The target is an anti-sigma factor antagonist from Ectothiorhodospiraceae.

Target sequence: MQVNEETIDGVLVVSPAGRLDSNTSPEFEAHLFQRMEEHPSLVIRFGDVDYISSAGLRVMLMTAKKVKQNGGRLVLCEIGDPIREVFEISGFLTILEVCDDPRGAVERVNA

Starting antibody Fv, numbered sequentially along each chain: VH: QVQLVQSGAEVKKPGASVKVSCKAFGYLSQFDQIHWVRQAPGQGLEWVGWININIGSKNYAQKFQGRVTMTRDTSISTAYMELSRLRSDDTAVYYCARLDYALIALDIWGQGTMVTVSS VL: DIQMTQSPSSVSASVGDRVTIACRASESDDKEVNWYQQRPGKAPQLLIYATSKLQSGVPSRFSGSGSGTDFTLTINSLQPEDFATYYCQQIQIYTATFGGGTKLEIK

Here is the predicted structure of the unmutated complex.
């Protein structure tokens, strides 16, 4: 799975592409956890993510827990309708912060 | 350390409804789900649906849509499954089971509730 | 809905045998599979989650593997307590699906 990164106003912005499934989730989780050693907060752009499985949701849960432990903030953005529906049904929108675009997400992290 | 305790056996006539309870002792995370699974005598496991006690989100197997209703009472950490318009082939043991979201598996099961539907 | 097909539906074996049970998903959406053991008169118990990870307290003679649509449970050196029915299961975001079960009987 390809993962792009950029820093916007001091905030790490991570952009995974493709499928977040049982094959790609272990590598993505390891990448996020390594980056969180230096970045207690982060933004994740879902704009290029076209599928998420239960394994992918598990990674999002572990990341949210770790960010909370670090005293930081996790904000997601650019979530397409199929993936948003997954978050709604699973109940993840009760704890996950979501914005439309990465600038809004970075502003929430820095607020 | 989560334990699930279910209500006792039920005998019902065709056309009636049954409501089975599943009380969770111990901590459920806000992502954990309570799944309902039934097993007719001599048959395999059949998934009925799930409810999240804390959030109230739920989903039912298509086969049971329109006949099953899952509810919860957060104050006593209890999930309920109600099945209406009972028929003889609804005779089964009904289990509740906790989905641990970190495992994505049903790691803790209730003892089962026998529901018998007969004339 | 995803269909989970288990084979064989039953198997007779002796203590000490190696047994392999197969489970096939109707779709190859890269799902993980769980395995459960059910002894007669008891609730099912989780054996394996995430295709290959042993639940706490499960003996190492149990193993799981697979990917795509094809998954297996293997029991090495069968013990008397292993005579039970075994179910595979897949959990989707919205649904869960069990295989039809495999009954393991004493030969």
């Amino acid at each position: 799975m390809q993962v792009n990164e950029e820093t916007i106003d001091g905030v790490l912005v991570v952009s995974p592409a493709g499928r977040l499934d049982s094959n790609t989730s272990p590598e993505f989780e390891a990448h996020l956890f390594q980056r969180m050693e230096e970045h207690p907060s982060l933004v994740i752009r879902f704009g290029d993510v076209d599928y998420i499985s239960s394994a992918g949701l598990r990674v999002m849960l572990m990341t949210a827990k770790k960010v909370k432990q670090n005293g930081g903030r996790l904000v997601l953005c650019e979530i397409g309708d199929p993936i948003r529906e997954v978050f709604e049904i699973s109940g993840f929108l009760t704890i996950l912060e979501v914005c439309d675009d990465p600038r809004g997400a970075v502003e929430r992290v820095n607020a | 350390q989560v334990q699930l305790v279910q209500s006792g056996a039920e005998v019902k006539k065709p056309g009636a409804s049954v409501k089975v309870s599943c009380k969770a002792f111990g901590y459920l995370s806000q992502f954990d789900q309570i799944h309902w699974v039934r097993q007719a005598p001599g048959q395999g496991l059949e998934w009925v649906g799930w409810i999240n006690i804390n959030i109230g989100s739920k989903n039912y197997a298509q086969k049971f849509q329109g006949r099953v209703t899952m509810t919860r009472d957060t104050s006593i950490s209890t999930a309920y499954m109600e099945l209406s318009r009972l028929r003889s082939d609804d005779t089964a043991v009904y289990y509740c089971a906790r989905l641990d979201y970190a495992l994505i598996a049903l790691d803790i099961w209730g003892q089962g509730t026998m529901v018998t539907v007969s004339s | 809905d995803i269909q989970m097909t288990q084979s064989p539906s039953s198997v007779s074996a002796s203590v000490g045998d190696r047994v392999t049970i197969a489970c096939r998903a109707s779709e190859s959406d890269d799902k993980e599979v769980n395995w459960y053991q059910q002894r007669p008169g008891k609730a099912p118990q989780l054996l394996i989650y995430a295709t290959s990870k042993l639940q706490s307290g499960v003996p190492s003679r149990f193993s799981g593997s697979g990917s795509g649509t094809d998954f297996t449970l293997t029991i090495n050196s069968l013990q008397p307590e292993d005579f039970a029915t075994y179910y595979c299961q897949q959990i989707q975001i919205y649904t869960a699906t069990f295989g039809g079960g495999t009954k393991l009987e004493i030969k």

Every structure and binding effect described here is computed rather than measured.

## Round 1: L:D30E

Is L:D30E expected to increase the binder's affinity for the target? (L: and H: mark the antibody's light and heavy chains; target residues have no prefix.)

Prediction: No; no change is expected. In CDR-L1, L:D30 hydrogen-bonds to S22 and lies against D21, another negative charge. The longer glutamate still touches D21, reaches N23 and makes a backbone hydrogen bond with S22. Elsewhere, H:S57 gains a hydrogen bond to the I89 backbone. These shifts bring no net benefit, so the starting design remains the parent, on which the next replacement is made.

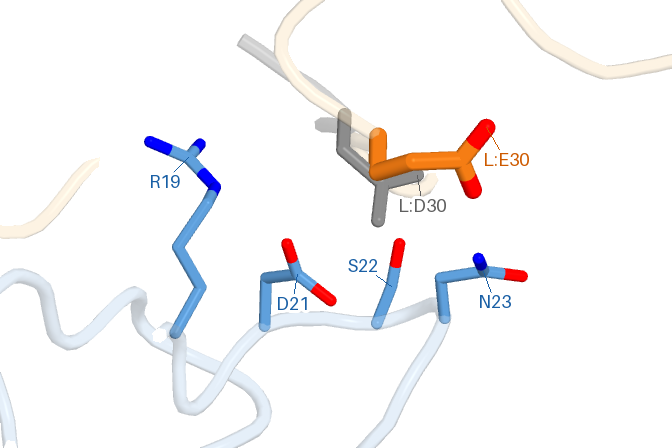
L:D30E near R19, D21, S22 and N23, with the old side chain gray, the new one orange and target residues blue. Only one of the repeated predictions is pictured each time, with dashes for its possible hydrogen bonds; some don't hold up in repeat predictions, and the text doesn't count them.

## Round 2: H:Q30P

Does H:Q30P bring about stronger binding than the parent's?

Prediction: Yes, stronger binding results. This CDR-H1 glutamine only grazes I95, and proline only grazes T94. H:Y101 loses touch with L61, while H:S57 gains the same hydrogen bond that accompanied no benefit in round 1. The contacts explain little, though proline restricts the backbone and may steady a useful loop shape. H:Q30P is carried forward.

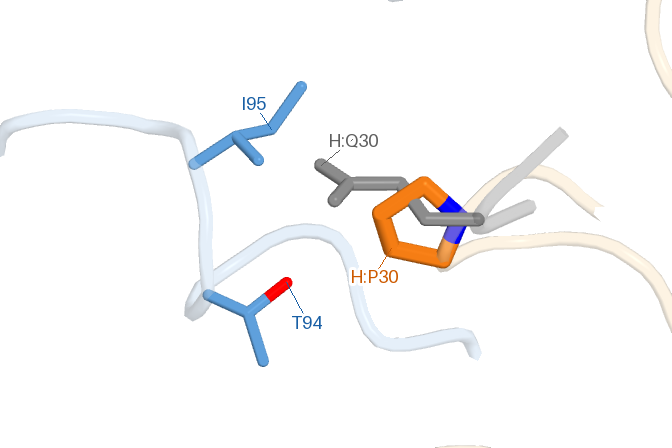
H:Q30P beside target residues T94 and I95.

## Round 3: H:Y101W

Could H:Y101W weaken the interaction with the target?

Prediction: Unlikely; it should strengthen it. The parent's tyrosine, in CDR-H3, rests on L57. Tryptophan keeps that contact and adds S54 and F92, suggesting that its double ring covers this largely nonpolar helical surface more fully. A salt bridge also appears between L:D29 and R19. H:Y101W joins the parent.

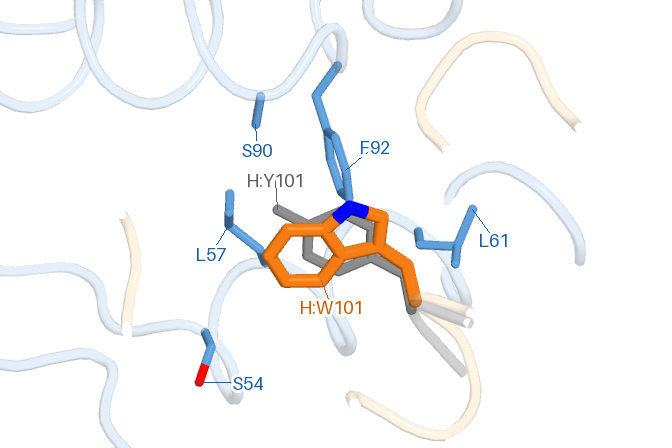
H:Y101W among target residues S54, L57, L61, S90 and F92.

## Round 4: H:W101L

What is the verdict on H:W101L?

Prediction: Detrimental. Leucine retains L57 and F92 but trades S54 for L61, and H:I55 picks up G91. Hydrophobic character alone therefore seems insufficient: a small branched side chain probably cannot stand in for the broad, flat indole. Tryptophan stays.

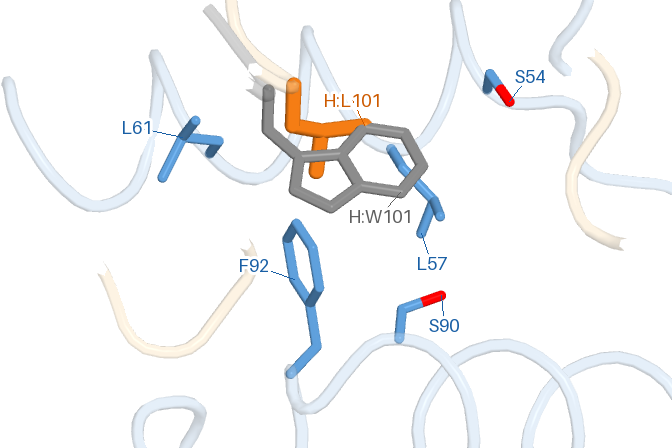
H:W101L with target residues S54, L57, L61, S90 and F92.

## Round 5: H:A102P

Is H:A102P expected to raise the affinity?

Prediction: No; it should stay about level. This CDR-H3 alanine skims R58, L61 and M62. Proline settles against L61 and makes a backbone hydrogen bond with R58. However, H:F31 leaves G91, the L:D29 salt bridge to R19 opens, and L:D30 loses a hydrogen bond to S53. Gains and losses may cancel, and the parent keeps alanine.

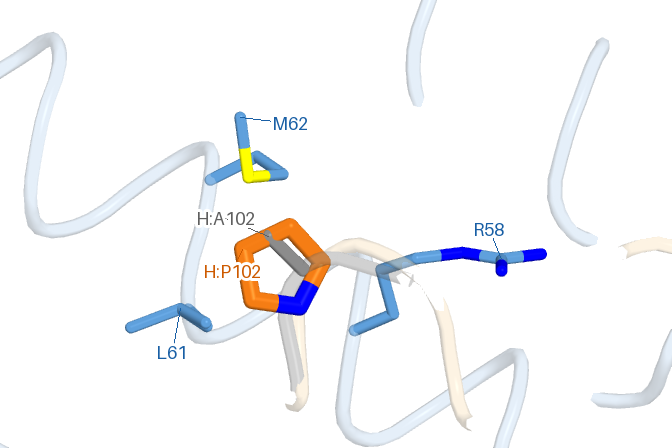
H:A102P facing target residues R58, L61 and M62.

## Round 6: H:F31I

Does H:F31I give stronger binding than the parent's?

Prediction: Yes, much stronger. At this CDR-H1 position, phenylalanine and isoleucine both contact L61, G91, F92 and I95, and the replacement even costs the L:D29 salt bridge to R19. The contacts alone do not explain so large a gain. Perhaps the compact, branched isoleucine fits this hydrophobic patch with less strain than a rigid ring. H:F31I is carried forward.

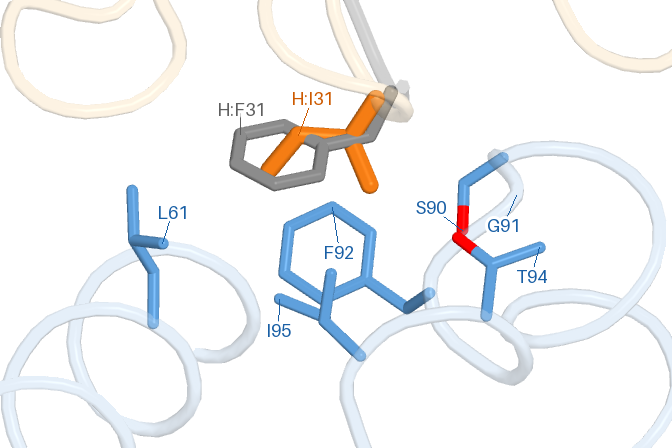
H:F31I amid target residues L61, S90, G91, F92, T94 and I95.

## Round 7: L:I93A

Could L:I93A weaken the interaction?

Prediction: Yes, it likely does. From CDR-L3, L:I93 presses against S53, L57 and V86, whereas alanine only brushes S54 and V86. Elsewhere, H:P30 gains contact with I95 and H:S57 loses its packing against I89. Trimming the side chain to a methyl group probably leaves nonpolar surface poorly covered. The parent retains isoleucine.

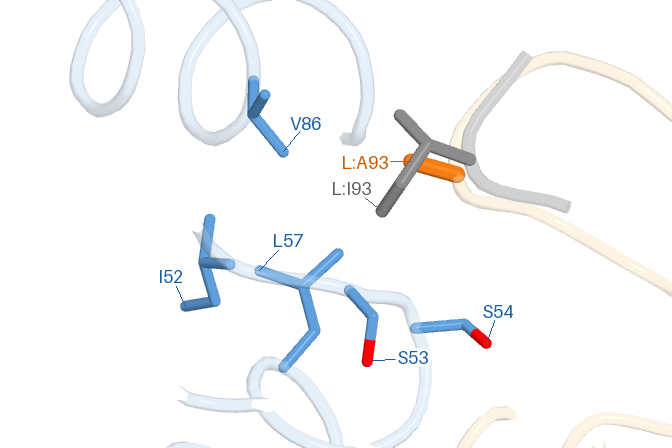
L:I93A near target residues I52, S53, S54, L57 and V86.

## Round 8: L:I93E

What is the verdict on L:I93E?

Prediction: Detrimental. Glutamate gives up isoleucine's contacts with S53, L57 and V86 for a glancing touch on Y51. H:P30 again meets I95 without making up the loss. Burying a carboxylate is costly, which may be why this side chain does not occupy the patch despite its length. The replacement is dropped.

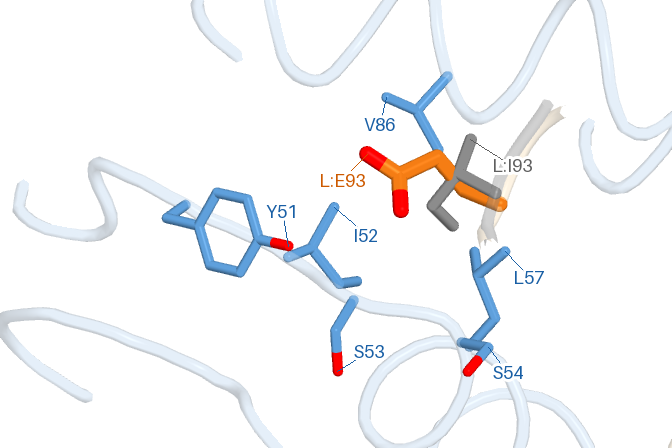
L:I93E with target residues Y51, I52, S53, S54, L57 and V86.

## Round 9: H:I104N

Should we expect higher affinity from H:I104N?

Prediction: No; a decrease is expected. In CDR-H3, H:I104 lies against S54 and R58. Asparagine, similar in size but polar, exchanges that packing for a hydrogen bond to S54. An amide must shed water to form such a bond, so the return is probably too small to repay the lost packing. Isoleucine stays.

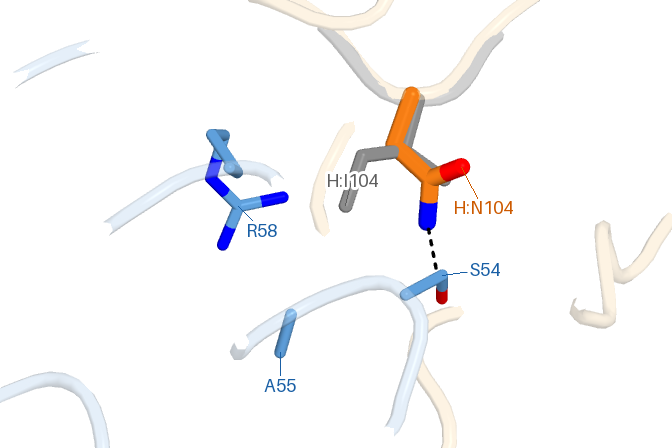
H:I104N beside target residues S54, A55 and R58.

## Round 10: H:S57M

Does H:S57M bring about tighter binding?

Prediction: No; binding roughly matches the parent's. This CDR-H2 serine touches I89 and hydrogen-bonds to its backbone. Methionine keeps the contact without the bond, and the L:D29 salt bridge to R19 returns. Either the hydrogen bond is worth little or the new interactions offset its loss. The parent is unchanged.

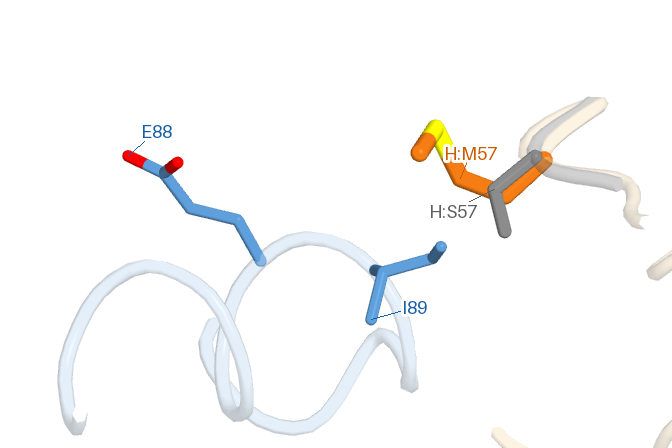
H:S57M next to target residues E88 and I89.

## Round 11: H:S57T

Could H:S57T loosen the hold on the target?

Prediction: Unlikely; it should stay similar. Threonine, which also carries a hydroxyl, preserves both serine's contact with I89 and its hydrogen bond to that backbone. The extra methyl group finds no new partner, and serine is retained.

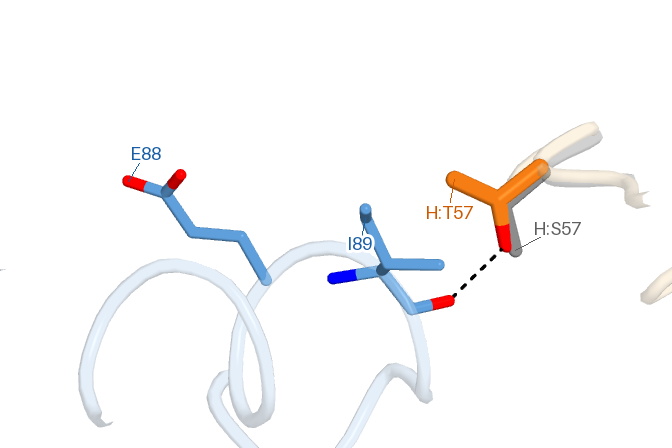
H:S57T alongside target residues E88 and I89.

## Round 12: L:Q92N

And the verdict on L:Q92N?

Prediction: Neutral. Glutamine at this CDR-L3 position hardly reaches S54, and the same holds for the shorter asparagine. Neither amide appears to contribute much to the interface. The parent keeps glutamine.

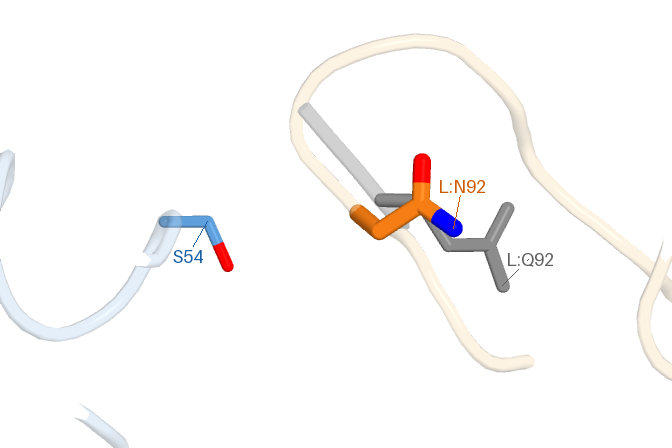
L:Q92N near target residue S54.

## Round 13: L:D30N

Is L:D30N expected to increase the affinity?

Prediction: No; no change is expected. Asparagine removes the negative charge beside D21, but also surrenders aspartate's packing there and the backbone hydrogen bond with S22. It makes only faint contact with S22 and S54, while L:K31 now rests on S22. Any relief from repulsion may be balanced by the lost contacts. Aspartate remains.

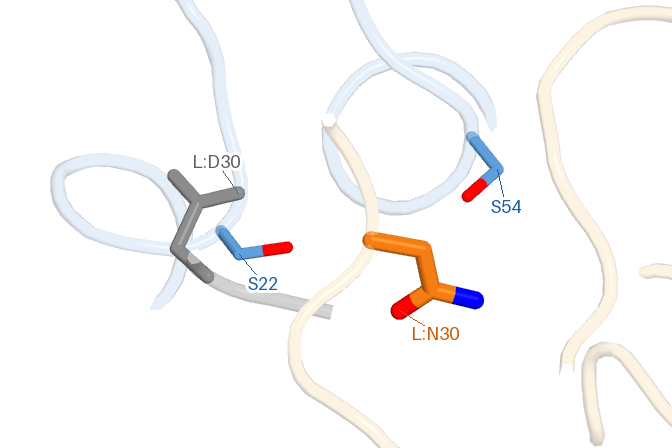
L:D30N near target residues S22 and S54, with the old binder laid onto the new pose.

## Round 14: L:E32Q

Does L:E32Q produce stronger binding than the parent's?

Prediction: No; the two bind about equally. In CDR-L1, L:E32 forms a salt bridge with R58. Neutral glutamine loses it and just grazes S22, while H:A102 gains a backbone hydrogen bond with R58. That bond may compensate, or competition from water may leave the salt bridge worth little. The replacement is not kept.

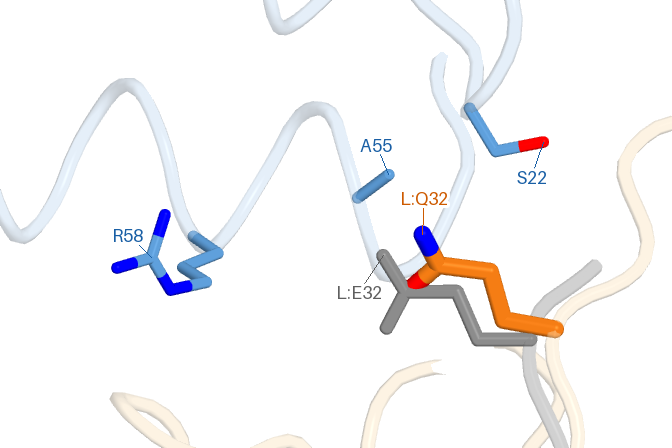
L:E32Q with target residues S22, A55 and R58.

## Round 15: L:I93V

Could L:I93V weaken the interaction?

Prediction: Unlikely; it should stay much the same. Valine keeps isoleucine's contacts with S53 and V86 but not L57, and L:D29 gains a backbone hydrogen bond with S22. Set beside alanine and glutamate, this suggests that a branched hydrophobic group against S53 and V86 matters more than reaching L57. The parent stands.

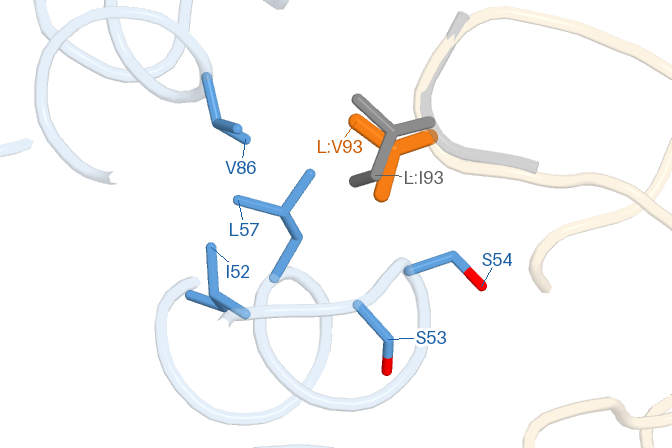
L:I93V among target residues I52, S53, S54, L57 and V86.

## What this target wants

The best design of the series carries H:Q30P, H:F31I and H:Y101W. It is predicted to bind far better than the starting design, and its interface is modelled with confidence.

Final sequence: VH: QVQLVQSGAEVKKPGASVKVSCKAFGYLSPIDQIHWVRQAPGQGLEWVGWININIGSKNYAQKFQGRVTMTRDTSISTAYMELSRLRSDDTAVYYCARLDWALIALDIWGQGTMVTVSS VL: DIQMTQSPSSVSASVGDRVTIACRASESDDKEVNWYQQRPGKAPQLLIYATSKLQSGVPSRFSGSGSGTDFTLTINSLQPEDFATYYCQQIQIYTATFGGGTKLEIK

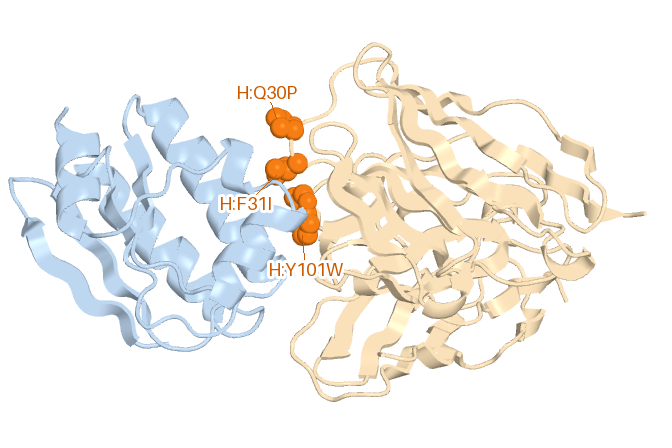
The whole final complex, with the target pale blue, the binder pale orange and the side chains that differ from the start as orange spheres.

The predictions favor well-fitted hydrophobic side chains against the target's helices. H:I31 covers L61, G91, F92 and I95, where it does much better than phenylalanine. H:W101 spans S54, L57 and F92, outperforming both tyrosine and leucine, so the preferred size depends on the site. H:I104 supplies nonpolar packing against S54 and R58, and L:I93 does so against S53 and V86, where valine serves about as well. At the edge of the interface, H:P30 is favored, possibly for loop shape.

H:W50 and L:Y94 also lean on I89, and L:I91 makes a backbone hydrogen bond with S54, but no round tests them. H:S57, H:A102, L:D30, L:E32 and L:Q92 tolerate the replacements tried without improving.

The predictions argue against shrinking H:W101 to leucine, cutting L:I93 back to alanine or making it acidic, and trading the packing of H:I104 for a hydrogen bond. Across these variants, computed binding seems to depend more on nonpolar fit than on any single hydrogen bond or salt bridge.